Scientist: The target is a RimJ/RimL family protein N-acetyltransferase from Simiduia, possibly just one domain of it.

Its sequence is: MALLRTERLELVPLAKAHAPLLLDLFNDPDFLRFVGDKGLRTVAQCEDYIASTAIPAQVQGITNYAVRLRDSDQWLGTCGLLQRPYFDAPDLGYGFLPAGRGLGLAREAARAILSQANIQHWPHLWAMVNLKNLRSRQLLLDLQFKAIAAEAHACPLPNTLVMARSLADQLGQSPV

The starting design, a 65-residue minibinder, is: MLSEEDEEEVEENVRVYLEPMRIARKIVAAIKQVKKEYPPDDPEGKEIIEALLIALDSLKPYYDF

A model of the two together, with the target as the first chain:
């Protein structure tokens, strides 16, 4: 497990120490509105989530990250890959607390995730976004995700737009 | 750094994680098959899918939904 660095950010694989961050994020009003309620209300419950879900997914090569500015101890959100039973490859997910919004940080973090060498063996990645979350839909379009028709996927979530992005053309490399 | 005891805990958590995931994937496959076999508004197909979604929801604590 390696941390990722960008111009402004450090992305650190989710670990037990990030449980307070997850508690704040999973109970943030925008997370509750657009993502849903995981029912986690204590640091101990978030520690259990990390141990029972995030770390097992990391062992499978599917890593989600805590995100902070390079010169800060303040965690701003998460960005990374998640594993769902209804997808044949990981999905890109991100969520930021208010202090991490409106600064282009989600885009910067997501580009670092999409550029990782260790994920290029999947032919594509998925994403899910609430139909009413227009800003996140536009970000995913800017990251080359495209809407997927309902008959072409098995996501059971209501009010959700499913998108996918090819990894075969990562980094925007020109034809030789 | 993980100790030997911590490594065993992670391995157990991976096993506990993978079994519900495997079951959930079978339920998802069944939903897809019902969608192929029944017209979209067929009452029998809708009842079967609803039952399968209830089963899938019961596994929600064991996977990242």
């Amino acid at each position: 497990m390696a941390l990722l660095r960008t111009e402004r950010l450090e992305l650190v694989p989710l670990a037990k120490a990030h449980a307070p961050l997850l508690l704040d994020l999973f109970n943030d009003p925008d997370f509750l509105r657009f993502v849903g309620d995981k029912g986690l209300r204590t640091v101990a419950q978030c520690e259990d989530y990390i141990a029972s879900t995030a770390i097992p997914a990391q062992v499978q090569g599917i890593t989600n990250y805590a995100v902070r500015l390079r010169d800060s101890d303040q965690w701003l959100g998460t960005c990374g890959l998640l594993q769902r039973p209804y997808f044949d490859a990981p999905d890109l997910g991100y969520g930021f607390l208010p202090a991490g919004r409106g600064l282009g940080l989600a885009r910067e973090a997501a580009r670092a995730i999409l550029s990782q060498a260790n994920i290029q063996h999947w032919p594509h990645l998925w994403a899910m976004v609430n139909l009413k979350n227009l800003r996140s839909r536009q970000l995913l379009l800017d990251l080359q995700f495209k809407a997927i028709a309902a008959e072409a996927h098995a996501c059971p979530l209501p009010n959700t737009l499913v998108m996918a992005r090819s990894l075969a053309d990562q980094l925007g490399q020109s034809p030789v | 750094m993980l100790s030997e005891e911590d490594e065993e805990e992670v391995e157990e958590n991976v096993r506990v994680y993978l079994e519900p995931m495997r079951i959930a994937r079978k339920i998802v496959a069944a939903i897809k098959q019902v969608k192929k076999e029944y017209p979209p508004d067929d009452p029998e197909g809708k009842e079967i899918i609803e039952a399968l979604l209830i089963a899938l929801d019961s596994l929600k604590p064991y996977y990242d939904f």

Where does it sit?

Colleague: Its first helix lies across the target's helical stretch from Ala51 to Val59 and the loop from Gln83 to Tyr86. Its second helix meets the target loop around Pro156, and its tail reaches target Lys38, Tyr49 and Arg84. Every structure and binding outcome we discuss is computed by a prediction model, not measured.

Scientist: With that design as the baseline, would Y63R likely compromise the binder's hold on the target?

Colleague: Yes, the predicted hold is far weaker. Tyr63, in the binder's tail, rests against target Pro85, and with arginine there the model cannot place the binder reliably. Aromatic rings stack well on proline, so a flexible, charged chain is probably a poor substitute. The baseline stays.

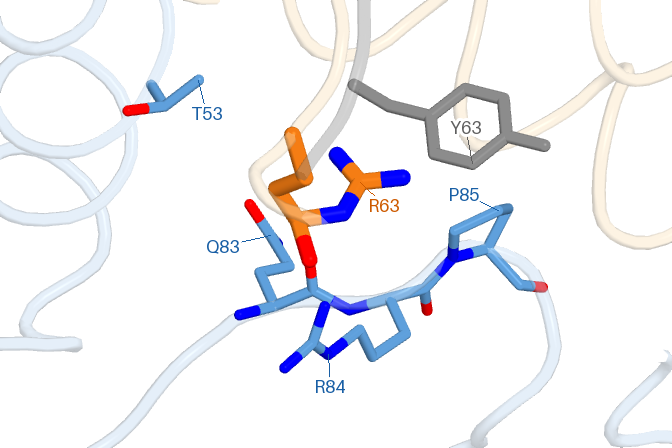
Close-up of Y63R near target Gln83, Arg84 and Pro85, with the old side chain gray, the new one orange and target residues blue. These views use one predicted model apiece and draw its polar contacts as dashes; the text follows the consensus of the predictions, so the two can differ.

Scientist: Would L56I with F65G be considered an affinity-maturing change?

Colleague: No, predicted affinity stays about flat. Leu56, in the binder's second helix, lies against target Pro156, while isoleucine finds no lasting contact. The binder's last residue, Phe65, hydrogen-bonds through its backbone to target Arg84, whereas glycine only grazes Lys38 and Arg84. Neither original side chain seems essential here, but neither replacement is kept.

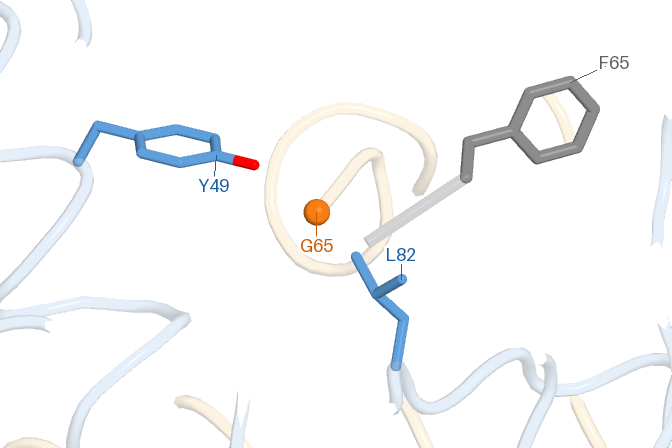
Close-up of F65G near target Tyr49 and Leu82, with the earlier binder overlaid on the new pose.

Scientist: How's binding affected by Y17D, R25Y and F65Q together?

Colleague: Very negatively, in the prediction. Tyr17, in the binder's first helix, nestles against target Thr53, Pro56, Ala57 and Gln83, and hydrogen-bonds to Gln83. Arg25, further along, hydrogen-bonds to the backbone of target Pro85 and Phe87. With these two and Phe65 replaced, no dependable pose emerges. Trading a well-packed ring for a small acid looks costly, though the blame can't be divided. All three are dropped.

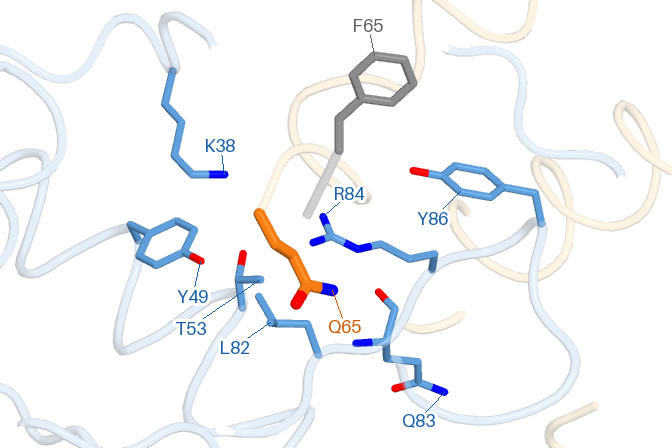
Close-up of F65Q near target Lys38, Tyr49 and Arg84, with the variant overlaid on the earlier design's pose.

Scientist: Is binding impaired by N13I?

Colleague: Yes, it's predicted to be badly impaired. Asn13, in the binder's first helix, hydrogen-bonds to the backbone of target Ala51. Isoleucine's side chain cannot do that, and the binder's placement becomes uncertain. That polar link probably helps align the helix, so asparagine stays.

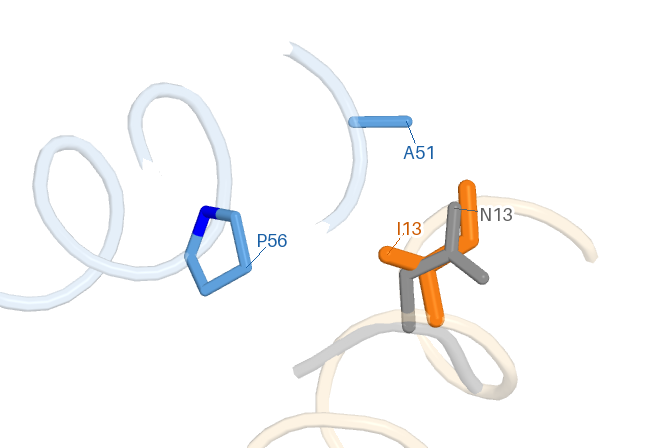
Close-up of N13I near target Ala51 and Pro56.

Scientist: True or false: the variant with A24V and F65N binds less tightly than the baseline.

Colleague: True, it's expected to bind much less tightly. Ala24, in the binder's first helix, sits against target Pro85, and Phe65 supplies the backbone bond to Arg84. The variant has no trustworthy pose. Branched valine may crowd the proline and suits a helix less well, but the asparagine could also be responsible. Neither is kept.

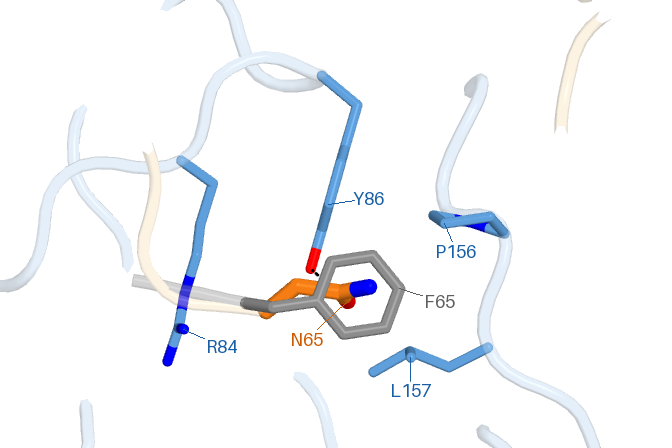
Close-up of F65N near target Arg84, Tyr86, Pro156 and Leu157.

Scientist: Does the design with S3G, E5F and L53F outperform the baseline at binding?

Colleague: Yes, it's predicted to outperform it. Ser3 and Glu5, in the binder's opening loop, had no steady hold on the target. Now Gly3 forms a backbone-to-backbone hydrogen bond with target Lys16, and Phe5 settles against Lys16, Ile50, Ala51 and Ile55. In the second helix, Phe53 covers target Cys155 as well as the Pro156 that leucine touched. Flexible glycine may let the loop approach while the rings bury nonpolar surface, though this design can't separate their shares. It becomes the baseline.

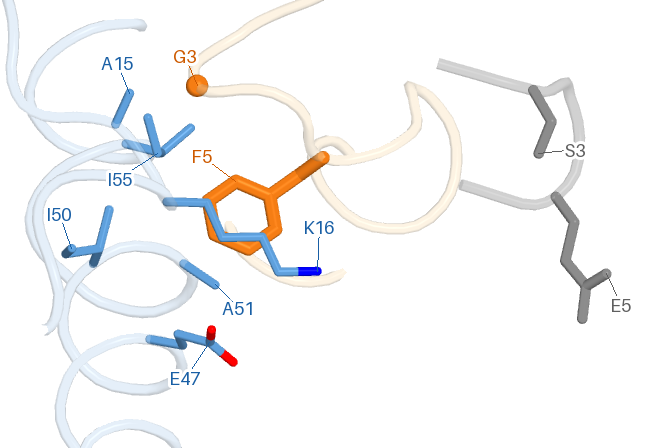
Close-up of E5F and S3G near target Lys16, Ile50, Ala51 and Ile55, with the earlier binder overlaid on the new pose.

Scientist: Would V14F, Y17P and P40L likely compromise the hold?

Colleague: Yes, and severely, by the prediction. The binder's Val14 fits against target Pro56 and Val59, Tyr17 engages Thr53, Pro56 and Gln83, and Pro40, in a loop, touches Glu151. Afterward, the model settles on no convincing arrangement. Proline at 17 removes the ring and could kink the first helix, while phenylalanine may overfill position 14, but no single cause is established. The baseline is unchanged.

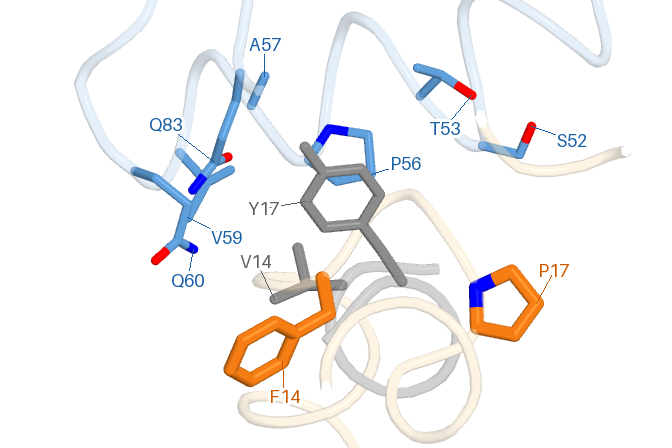
Close-up of Y17P and V14F near target Thr53, Pro56, Val59 and Gln83, with the variant overlaid on the earlier design's pose.

Scientist: Would V14I count as an affinity-maturing change?

Colleague: No, it erodes predicted affinity. Isoleucine meets the same target Pro56 and Val59, but contacts shift elsewhere. The binder's Leu18 gains target Gln60, for instance, while Gly3 loses its bond to Lys16 and Arg25 leaves Pro85. The extra methyl group may nudge the helix out of a snug fit. Valine stays.

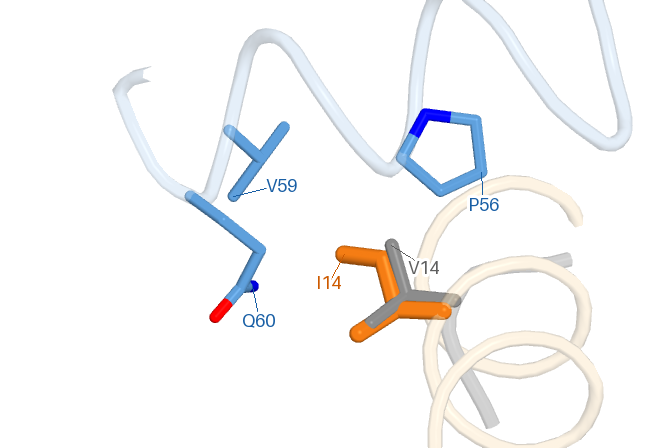
Close-up of V14I near target Pro56, Val59 and Gln60.

Scientist: How's binding affected by E4G and K35R?

Colleague: Positively, according to the model. Binder position 4 only brushes target Lys16, before and after. In the first helix, Lys35 hydrogen-bonded to the backbone of target Ala150 and His153. Arg35 bonds to the backbone of Glu151 and His153 instead, still leaning on Glu151. The binder's Phe65 also reaches target Leu157, while Ile31 and Lys32 lose Ala154. Arginine's broad tip suits bridging backbone oxygens, though the glycine may contribute too. Both enter the baseline.

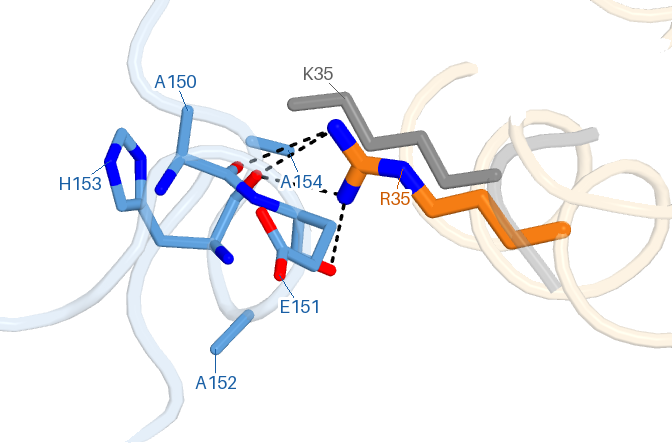
Close-up of K35R near target Ala150, Glu151 and His153.

Scientist: Is binding impaired by R25D?

Colleague: Yes, heavily impaired in the prediction. The binder's Arg25 now simply lies against target Pro85, yet aspartate leaves no reliable pose. That modest contact doesn't explain so large a loss. Perhaps a short acid sits poorly near the target loop's backbone oxygens, or unsettles the binder's helix. Arginine stays.

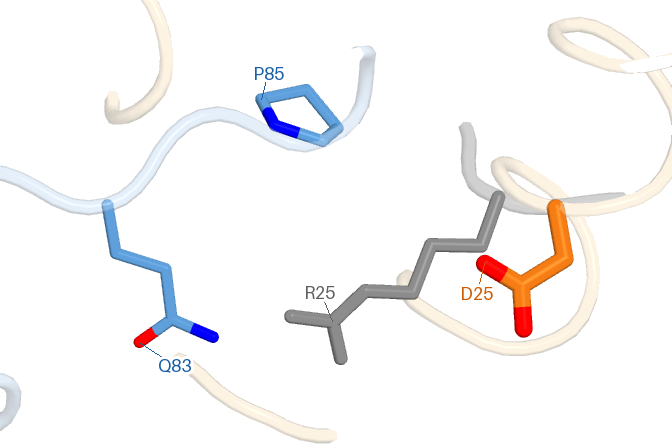
Close-up of R25D near target Gln83 and Pro85.

Scientist: True or false: the R35M variant binds less tightly than the baseline.

Colleague: True, its modelled binding is far weaker. Methionine gives up the hydrogen bonds to target Glu151 and His153 and merely skims Pro156. Even the binder's distant Asp64 loses its salt bridge to target Arg84. Since lysine and arginine both bond to this loop, the position seems to need a positive, hydrogen-donating tip as well as length. We keep Arg35.

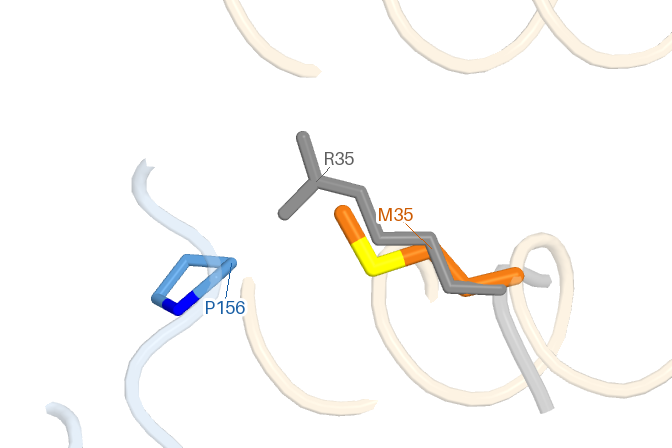
Close-up of R35M near target Pro156, with the earlier binder overlaid on the new pose.

Scientist: Does the design with V14I and F65L outperform the baseline?

Colleague: No, it's predicted to underperform by a wide margin. Ile14 again meets target Pro56 and Val59. Leu65 loses phenylalanine's backbone bond to Arg84 and its contact with Leu157, and hardly reaches Lys38 and Arg84. V14I already hurt an earlier baseline, and the loosened tail may add to that, although glycine at 65 was tolerated in another setting. Both replacements are discarded.

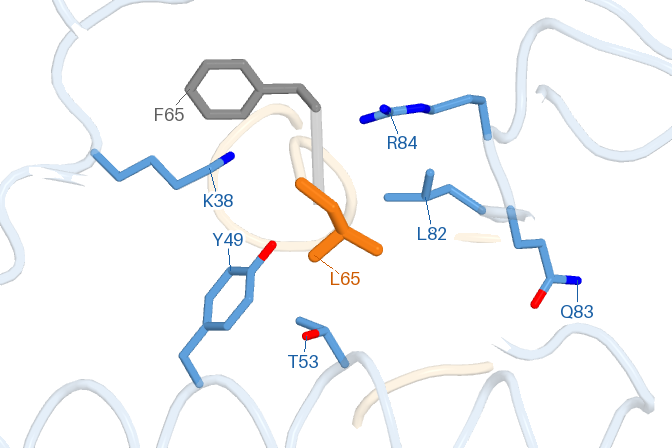
Close-up of F65L near target Lys38, Tyr49 and Arg84, with the earlier binder overlaid on the new pose.

Scientist: Would F53L likely compromise the hold?

Colleague: Yes, the computed hold weakens. The binder's Phe53 spans target Ala154 and Pro156, whereas leucine keeps only Ala154, and Phe65 slips off Leu157. This reverses one of the earlier three replacements on its own, so it shows that the ring helps, probably by covering more of that loop. Phe53 stays.

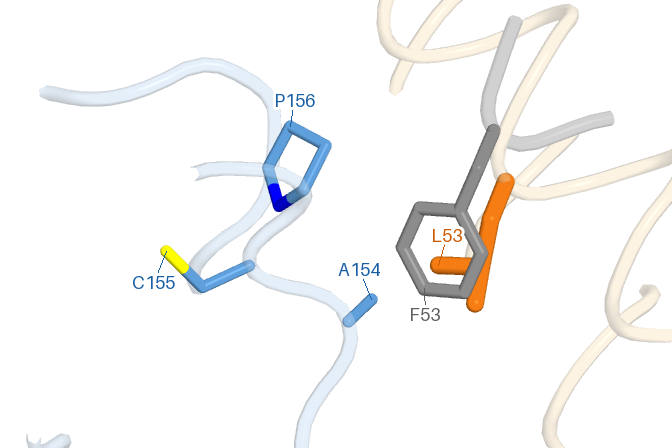
Close-up of F53L near target Ala154, Cys155 and Pro156.

Scientist: Would L56F be considered affinity-maturing?

Colleague: No, expected affinity falls. The binder's Leu56 touches target Pro156, and phenylalanine adds Pro85 and Tyr86. But Arg35 loses its hold on target Glu151, and Phe53 loses Ala154. The ring may wedge between the two target loops and displace more useful contacts, so touching more residues needn't help. Leucine stays.

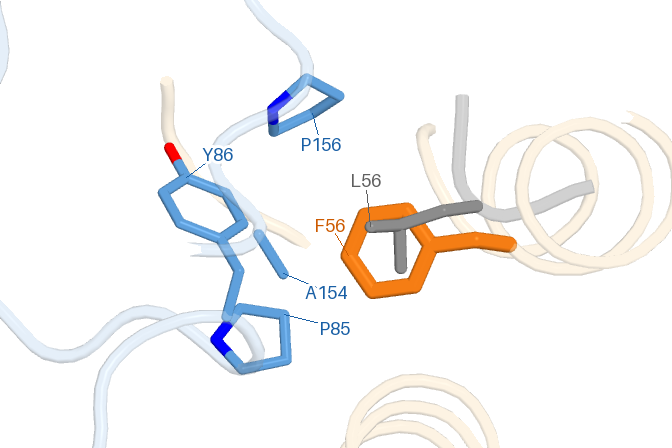
Close-up of L56F near target Pro85, Tyr86, Ala154 and Pro156.

Scientist: How's binding affected by D57E?

Colleague: Positively, in the prediction. Asp57, in the binder's second helix, makes no consistent target contact, while glutamate reaches Pro156. The binder's Leu18 also gains target Gln60, and Arg25 leaves Pro85. Glutamate keeps the charge, adds a methylene and is better suited to a helix, so reach and helix stability may both help. This is the new baseline.

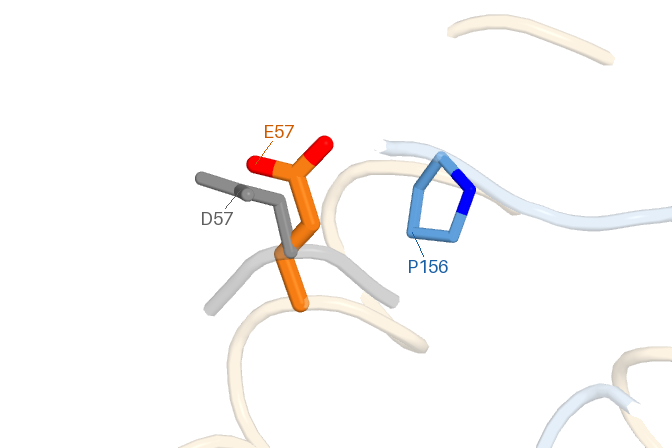
Close-up of D57E near target Pro156.

Scientist: Is binding impaired by F5D, A24L and E57T?

Colleague: Yes, the model has it greatly impaired. Leu24 still touches target Pro85, and Thr57 still touches Pro156. But Asp5 abandons the patch around target Ile50 and Ile55 that phenylalanine covered, and the binder's Leu2 and Gly3 lose Ile55 and Lys16. The opening loop seems to come away, which points to F5D without clearing the other two. None is kept.

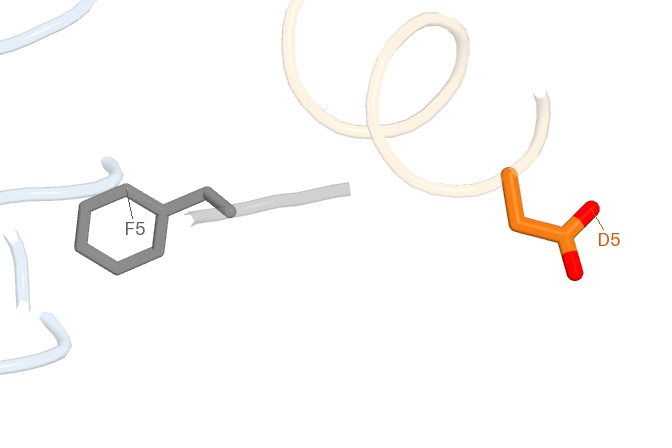
Close-up of F5D, with the earlier binder overlaid on the new pose and no target residue near enough to be drawn.

Scientist: Which design comes out best overall?

Colleague: The one carrying S3G, E4G, E5F, K35R, L53F and D57E. It's predicted to bind far better than the start, with a confidently modelled interface.

Its sequence is: MLGGFDEEEVEENVRVYLEPMRIARKIVAAIKQVRKEYPPDDPEGKEIIEALFIALESLKPYYDF

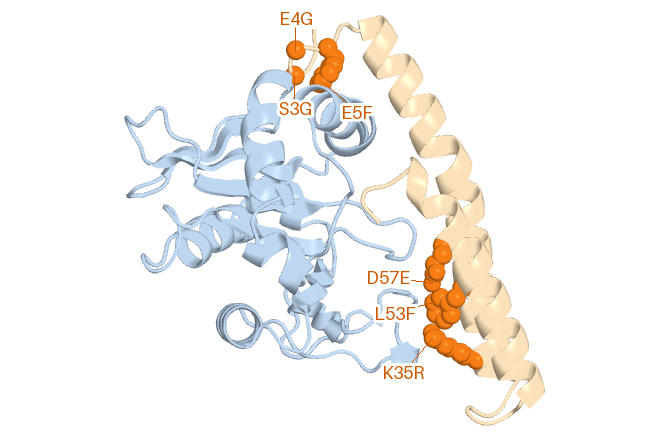
The whole final complex, with the target pale blue, the binder pale orange and side chains that differ from the start as orange spheres.

Scientist: So what does this target want from a binder?

Colleague: The predictions favor nonpolar cover for its prolines and the patch around Ile55, secured by hydrogen bonds to its backbone. On the binder, that means an aromatic ring at 53 against target Ala154 and Pro156, glutamate's reach at 57, and a long, positive hydrogen donor at 35. Along the first helix, they favor asparagine at 13 and compact valine at 14. Phe5 with Gly3, Tyr17 and small Ala24 also look useful, though none was changed alone. In the tail, Tyr63 covers target Pro85, Phe65 lies across both target loops, and Asp64, never replaced, forms salt bridges with Lys38 and Arg84.

They disfavor extra bulk at 14 or 56, aspartate at 25, arginine at 63, and nonpolar replacements that remove the hydrogen bonds at 13 or 35.